What a Three-Helix Minibinder Needs on a Deinococcus DUF4375 Protein

Our target is the DUF4375 domain-containing protein from Deinococcus, and the sequence we use, possibly one domain of it, is: MSETLQPAPTAAATFTAQFDDYICAQLRPCNESRLDFAEFVDSLSQRNRHALAVQAFHGQVCNGGFSQWFGNGYYDDDLATLNRALARMEQTELVKAVAALIDRATQIIVNDDGYDAKHHDLSDHGYEALDGLDNAYYAVAEAFDALFSEYFMTWA

The binder is a minibinder of 66 residues, and it starts out as: MRFDDDDYFYYKFAERNLPQIEELRERGFVEEAEYLIELLEEARDSPNRRGILYYIMVYIRILFRR

Every structure and every verdict in this talk is computed; nothing here has been measured at the bench.

Let me walk you over the site. It is mostly helical, and it mixes greasy patches with charge. At one end, the target's Ser67, Gln68, Gly71 and Tyr127 surround the binder's Phe9, on helix 1. In the middle, the target's Cys24, Leu27 and Arg28 meet Tyr55, on helix 3, while the target's Ile23 and Gln55 meet Tyr54. Acidic target residues flank this: Asp20 faces the binder's Arg61 and Arg65, and Asp77 and Asp78 face Arg50. Helix 2 contributes Glu42, paired with the target's Arg34. This starting design is our first reference.

The first step makes two mutations, p.Arg2His in the N-terminal loop and p.Arg61Asn on helix 3. It comes out far behind in the prediction, so the reference stays. Arg61 had a salt bridge to the target's Asp20; Asn61 instead hydrogen-bonds to the target's Gln55 and His58. The whole binder also settles differently, and Phe9 leaves Ser67, Gln68 and Gly71. A likely reason is the lost charge pairing, since asparagine is neutral. Residue 2 only grazed the target to begin with.

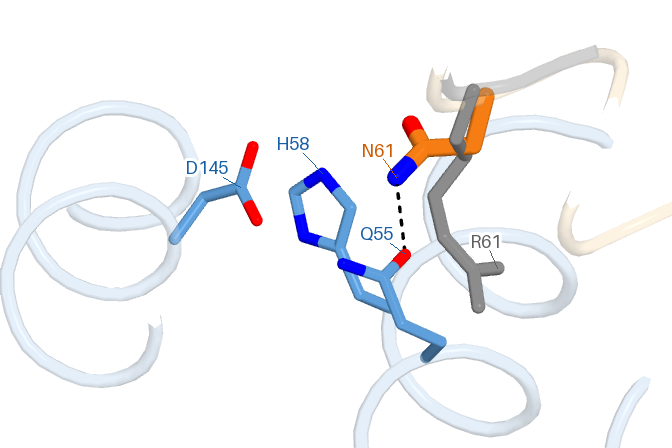
p.Arg61Asn, with the old side chain in gray, the new one in orange and the target's Gln55, His58 and Asp145 in blue, the old binder being laid onto the new pose. These views use one predicted model apiece and draw its polar contacts as dashes; the description keeps to bonds found in a majority of the models.

Now helix 1, with p.Arg16Lys and p.Asn17Phe. By the score this pair is inferior, and we keep the reference. Arg16 hydrogen-bonds to the backbone of the target's Asn63 and rests against it; Lys16 touches Gly64 instead. Residue 17 brushes Asn63 either way. Perhaps lysine, though still positive, cannot replace arginine's broader hydrogen-bonding group here.

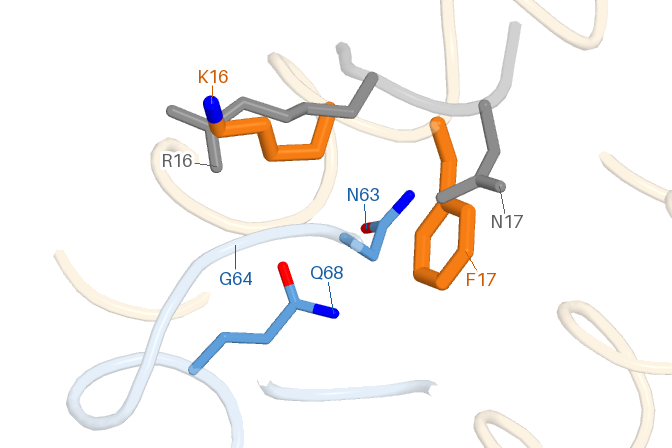
p.Arg16Lys and p.Asn17Phe beside the target's Asn63, Gly64 and Gln68.

The following step pairs p.Phe9Leu with p.Val58Lys, in the middle of helix 3. The result is a large predicted loss, and neither mutation is kept. Phe9 lies against the target's Ser67, Gln68, Gly71 and Tyr127, whereas Leu9 has only light contacts. Lys58 actually gains a salt bridge to the target's Asp20 and a hydrogen bond to Gln55, but gives up Ile23. The smaller, non-aromatic side chain at 9 probably fills its patch less well, and the new polar contacts at 58 do not make up the difference.

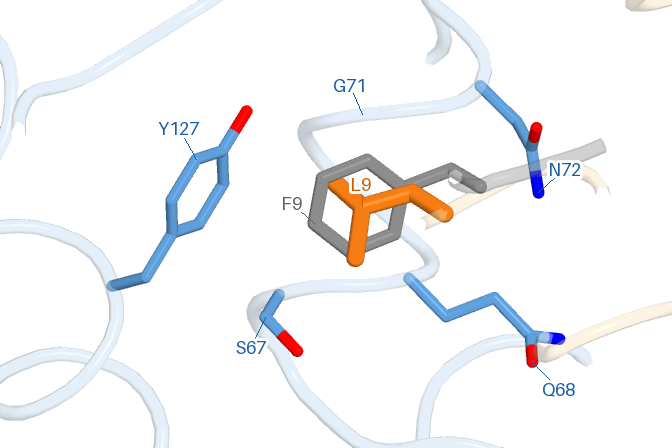
p.Phe9Leu among the target's Ser67, Gln68, Gly71, Asn72 and Tyr127.

With p.Tyr55Met and p.Arg65Glu we stay on helix 3. The pair comes out behind in the prediction, and the reference holds. Met55 still covers the target's Cys24 and Leu27 but drops Arg28. Glu65 makes no lasting contact, where Arg65 had a salt bridge to the target's Asp20. Putting a negative charge near an aspartate plausibly hurts, though we cannot separate that from the change at 55.

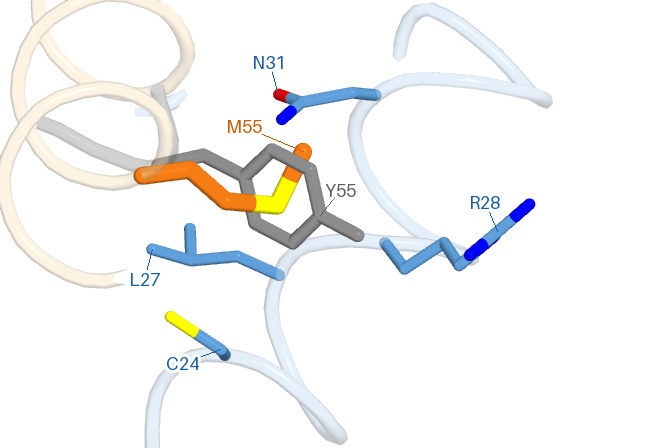
p.Tyr55Met near the target's Cys24, Leu27, Arg28 and Asn31.

Next come p.Asn48Ser, in the loop before helix 3, and p.Arg50Leu, at the start of that helix. Together they are a predicted loss, so both are dropped. Leu50 keeps the packing on the target's Phe37, Tyr74 and Asp77, and even its backbone hydrogen bond to Tyr74. What disappears is the salt bridging to Asp77 and Asp78, which likely matters. Ser48, being shorter, also loses its hold on Phe37.

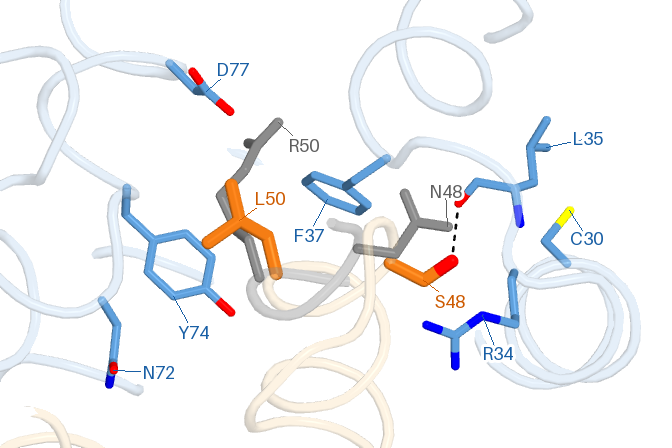
p.Arg50Leu and p.Asn48Ser, with the target's Cys30, Arg34, Leu35, Phe37, Asn72, Tyr74 and Asp77.

Consider p.Phe3Tyr in the loop and p.Phe13Leu on helix 1. This design is inferior by the score, and the reference is unchanged. Both positions touch the target lightly beforehand: Phe3 near Asp121, and Phe13 near Gln60, Asn63, Gln68 and Asn72. Afterwards Tyr3 has no lasting contact and Leu13 only brushes Asn72. Losing such slight contacts does not fully explain the result.

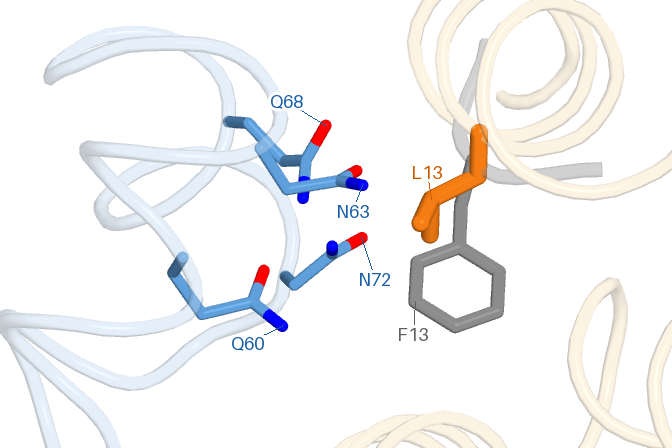
p.Phe13Leu near the target's Gln60, Asn63, Gln68 and Asn72.

Here the mutations are p.Glu42Lys on helix 2 and p.Tyr54His on helix 3. The prediction puts this design ahead, and it becomes the new reference, carrying both. Glu42 paired with the target's Arg34; Lys42 pairs instead with the target's Glu32 and hydrogen-bonds to the backbone of Asn31. His54 keeps the hydrogen bond to the target's Gln55 and the contacts with Leu27, Leu52 and Ala56, but gives up Ile23 and the backbone bond to Tyr74. Lysine probably helps by finding an acidic partner of its own, yet the two changes came together, so neither can claim the gain.

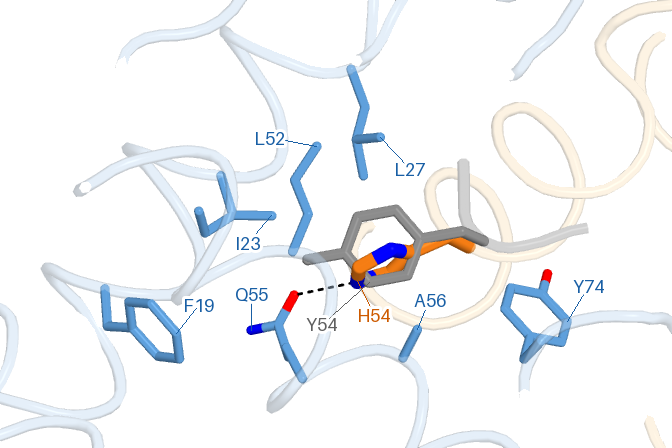
p.Tyr54His, with the target's Phe19, Ile23, Leu27, Leu52, Gln55, Ala56 and Tyr74.

On that reference we try p.Tyr55Asn and p.Met57Asn. It is a predicted loss, and the reference stays. Tyr55 spreads over the target's Cys24, Leu27, Arg28 and Asn31; Asn55 holds Leu27 and hydrogen-bonds to Asn31. Met57 sat against Gly59 and Asn63, while Asn57 has just a hydrogen bond to the backbone of Gly59. Two small polar groups seem a poor trade for the larger surfaces they replace.

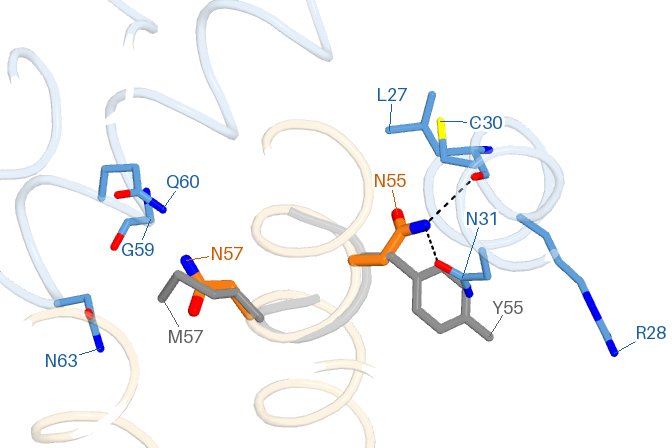
p.Tyr55Asn and p.Met57Asn, with the target's Leu27, Arg28, Cys30, Asn31, Gly59, Gln60 and Asn63.

Then p.Phe3Glu is combined with p.Val58Tyr. The design falls far behind in the prediction, and we go back to the reference. Glu3 loses the contact Phe3 had with the target's Tyr127. Tyr58 stays on Asp20 and gains Gln55, including a hydrogen bond to its backbone, but leaves Cys24. Tyrosine may simply be too bulky for valine's place, as neighbouring contacts from His54 and Met57 are lost too.

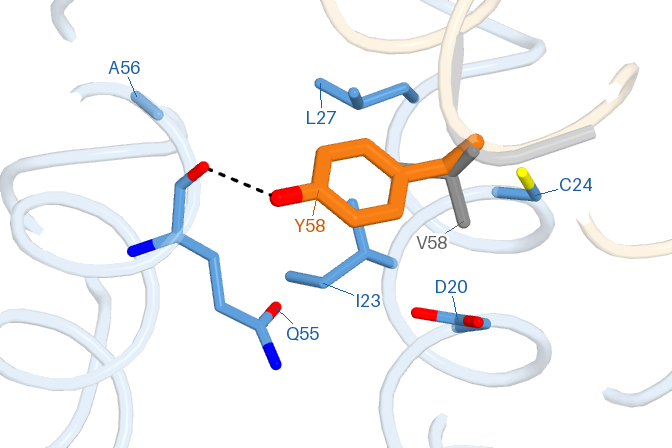
p.Val58Tyr near the target's Asp20, Ile23, Cys24, Leu27, Gln55 and Ala56.

The next pair is p.Phe9Leu, seen before, and p.Arg61Gln. Again the predicted loss is large, and the reference remains. In this reference Arg61 bridges to the target's Asp20 and Asp145; Gln61 ends up on Gly59 instead. Leu9 rests on His119, away from Phe9's old patch. The binder as a whole has moved, so these contacts reflect a new placement. The missing positive charge at 61 is a reasonable suspect, alongside the missing aromatic ring at 9.

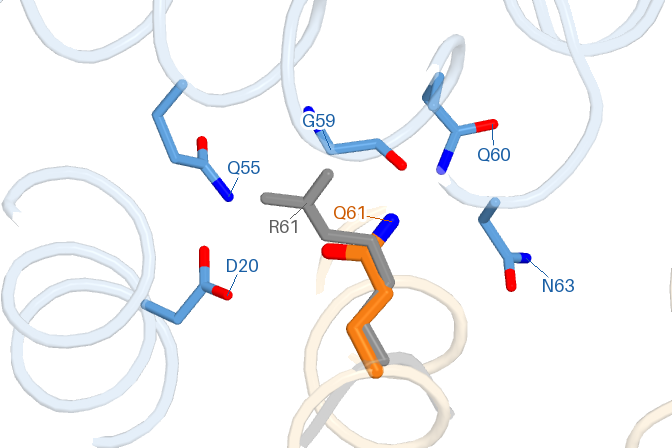
p.Arg61Gln, the old binder laid onto the new pose, with the target's Asp20, Gln55, Gly59, Gln60 and Asn63.

Now p.Tyr55Ala and p.Val58Glu, two mutations in the middle of helix 3. By the score this is far inferior, and nothing carries over. The model cannot place the binder with any confidence, so there are no new contacts to read. What is at stake is Tyr55's cover over the target's Cys24, Leu27, Arg28 and Asn31, and Val58's place beside Asp20 and Cys24. Glutamate next to an aspartate is likely to be repelled, and alanine is much smaller than tyrosine.

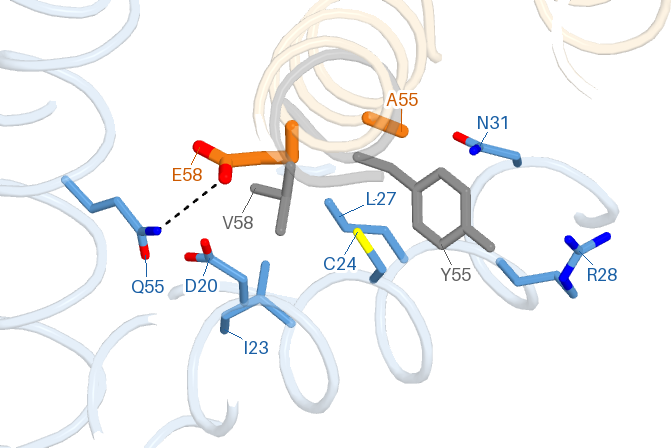
p.Tyr55Ala and p.Val58Glu, with the target's Asp20, Ile23, Cys24, Leu27, Arg28, Asn31 and Gln55.

Take p.Arg50Glu together with p.Tyr55Leu. This too is a large predicted loss, and the reference stands. Once more the binder finds no dependable placement. In the reference, Arg50 bridges to the target's Asp77 and lies on Phe37, Gly73 and Tyr74. Reversing its charge beside that aspartate probably turns attraction into repulsion; how much Leu55 adds is unclear.

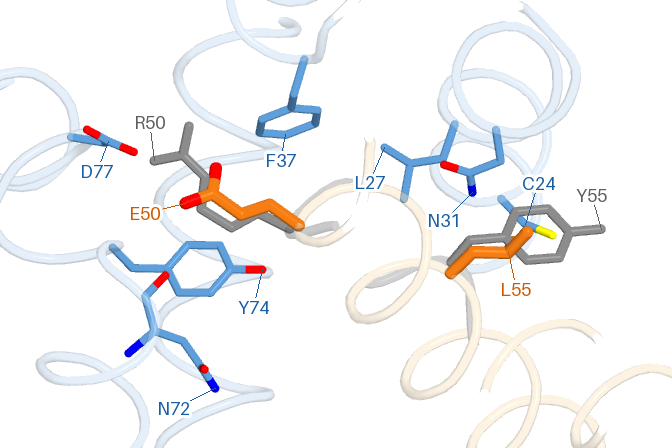
p.Arg50Glu and p.Tyr55Leu, with the target's Cys24, Leu27, Asn31, Phe37, Asn72, Tyr74 and Asp77.

Back to position 9, with p.Phe9Pro, plus p.Ile62Met near the end of helix 3. The design lands far behind in the prediction, and is set aside. Pro9 touches only the target's Asn72, having left Ser67, Gln68, Gly71 and Tyr127. Met62 keeps Asp20 and Cys24 and adds Asp21, so its contacts show no obvious fault. Proline lacks the aromatic ring and tends to disrupt helices, which may be the trouble.

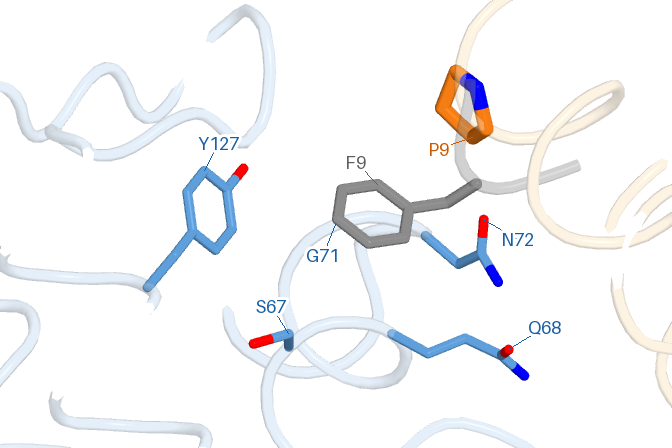
p.Phe9Pro near the target's Ser67, Gln68, Gly71, Asn72 and Tyr127.

Another pair hits two familiar positions, p.Phe9Gln and p.Arg50Pro. The score makes it far inferior, and the reference is kept. Gln9 holds on to the target's Gly71 alone. Pro50 merely skims Tyr74, with the salt bridge to Asp77 and the backbone hydrogen bond both gone. Losing an aromatic ring at one end and a positive charge at the other is the likely cause, in unknown shares.

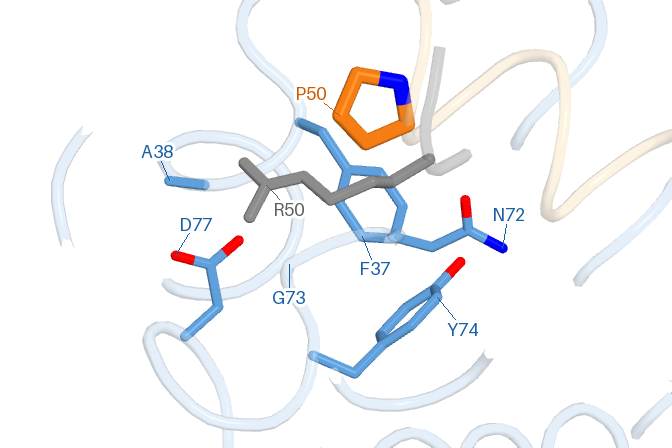
p.Arg50Pro near the target's Phe37, Ala38, Asn72, Gly73, Tyr74 and Asp77.

Here we have p.Asn17Asp and p.Ile62Arg. They bring a large predicted loss, and neither is retained. Asn17 hydrogen-bonds to the target's Asn63 in this reference; Asp17 has no lasting contact. Arg62 keeps Asp20 and Cys24 and gains a salt bridge to Asp21, yet the binder shifts and Phe9 leaves its patch. Arginine is perhaps too large and polar for isoleucine's spot, even with an acid nearby.

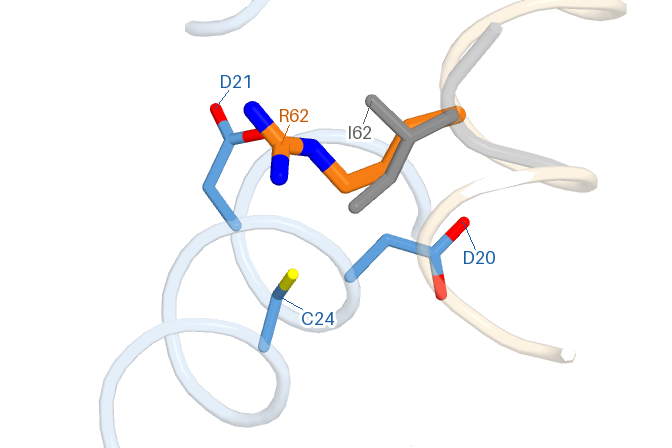
p.Ile62Arg near the target's Asp20, Asp21 and Cys24.

This step joins p.Phe9Tyr and p.Arg65Gln. It comes out ahead in the prediction, and both mutations enter the new reference. Tyr9 keeps every neighbour Phe9 had, the target's Ser67, Gln68, Gly71 and Tyr127, and its backbone now hydrogen-bonds to Asn72. Gln65 only grazes Asp20, so a salt bridge is given up. Keeping an aromatic ring at 9 plausibly matters, but the contacts do not say which mutation brings the gain.

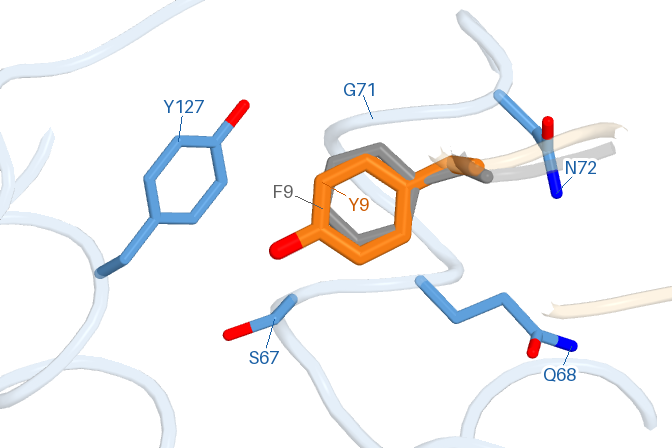
p.Phe9Tyr among the target's Ser67, Gln68, Gly71, Asn72 and Tyr127.

From there, p.Asn17Phe returns, along with p.Gln65Arg, which restores the original arginine. The prediction drops far behind, and the reference does not move. Arg65 regains its salt bridge to the target's Asp20, while Phe17 loses the hydrogen bond to Asn63 and Tyr9 loses Tyr127. Phenylalanine cannot replace asparagine's polar contact, a likely part of the loss; the recovered salt bridge does not rescue the design.

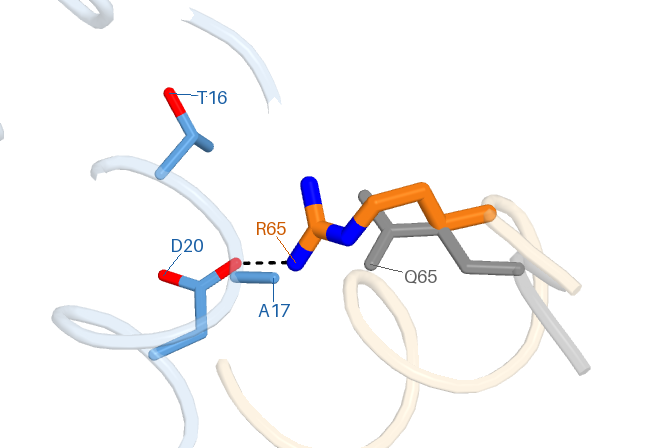
p.Gln65Arg near the target's Thr16, Ala17 and Asp20.

So the best design overall is the one made by p.Phe9Tyr and p.Arg65Gln, which also carries p.Glu42Lys and p.Tyr54His. It is far ahead of the starting design in the prediction, and its sequence is: MRFDDDDYYYYKFAERNLPQIEELRERGFVEEAEYLIELLEKARDSPNRRGILHYIMVYIRILFQR

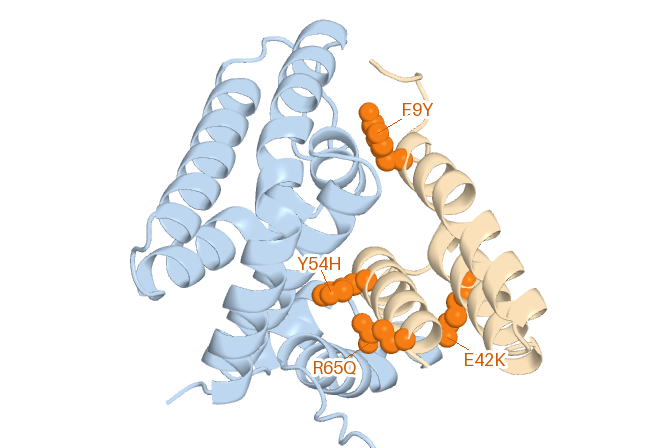
The whole final complex, target in pale blue and binder in pale orange, with the side chains that differ from the start shown as orange spheres.

What does this target want from a binder? Every step changes two residues at once, so the firmest lessons come from positions tested repeatedly. At 9, the predictions favor an aromatic side chain against the target's Ser67, Gln68, Gly71 and Tyr127; leucine, glutamine and proline all sit in losing designs. At 55 they favor tyrosine over the target's Cys24, Leu27 and Arg28, with methionine, leucine, asparagine and alanine all behind. At 58 and 62, keep the modest greasy residues, valine and isoleucine: new polar contacts or salt bridges there never accompany a gain.

Charge matters by place. Arginine is favored at 50, facing the target's Asp77 and Asp78, and at 61, facing Asp20 and Asp145; avoid neutral or acidic replacements at 50 and neutral ones at 61. At 65 the salt bridge to Asp20 looks dispensable, since glutamine sits in the best design. Asparagine is favored at 17, near the target's Asn63. Lysine at 42, near Glu32, and histidine at 54, near Gln55, belong to a winning pair, but their separate shares remain unknown.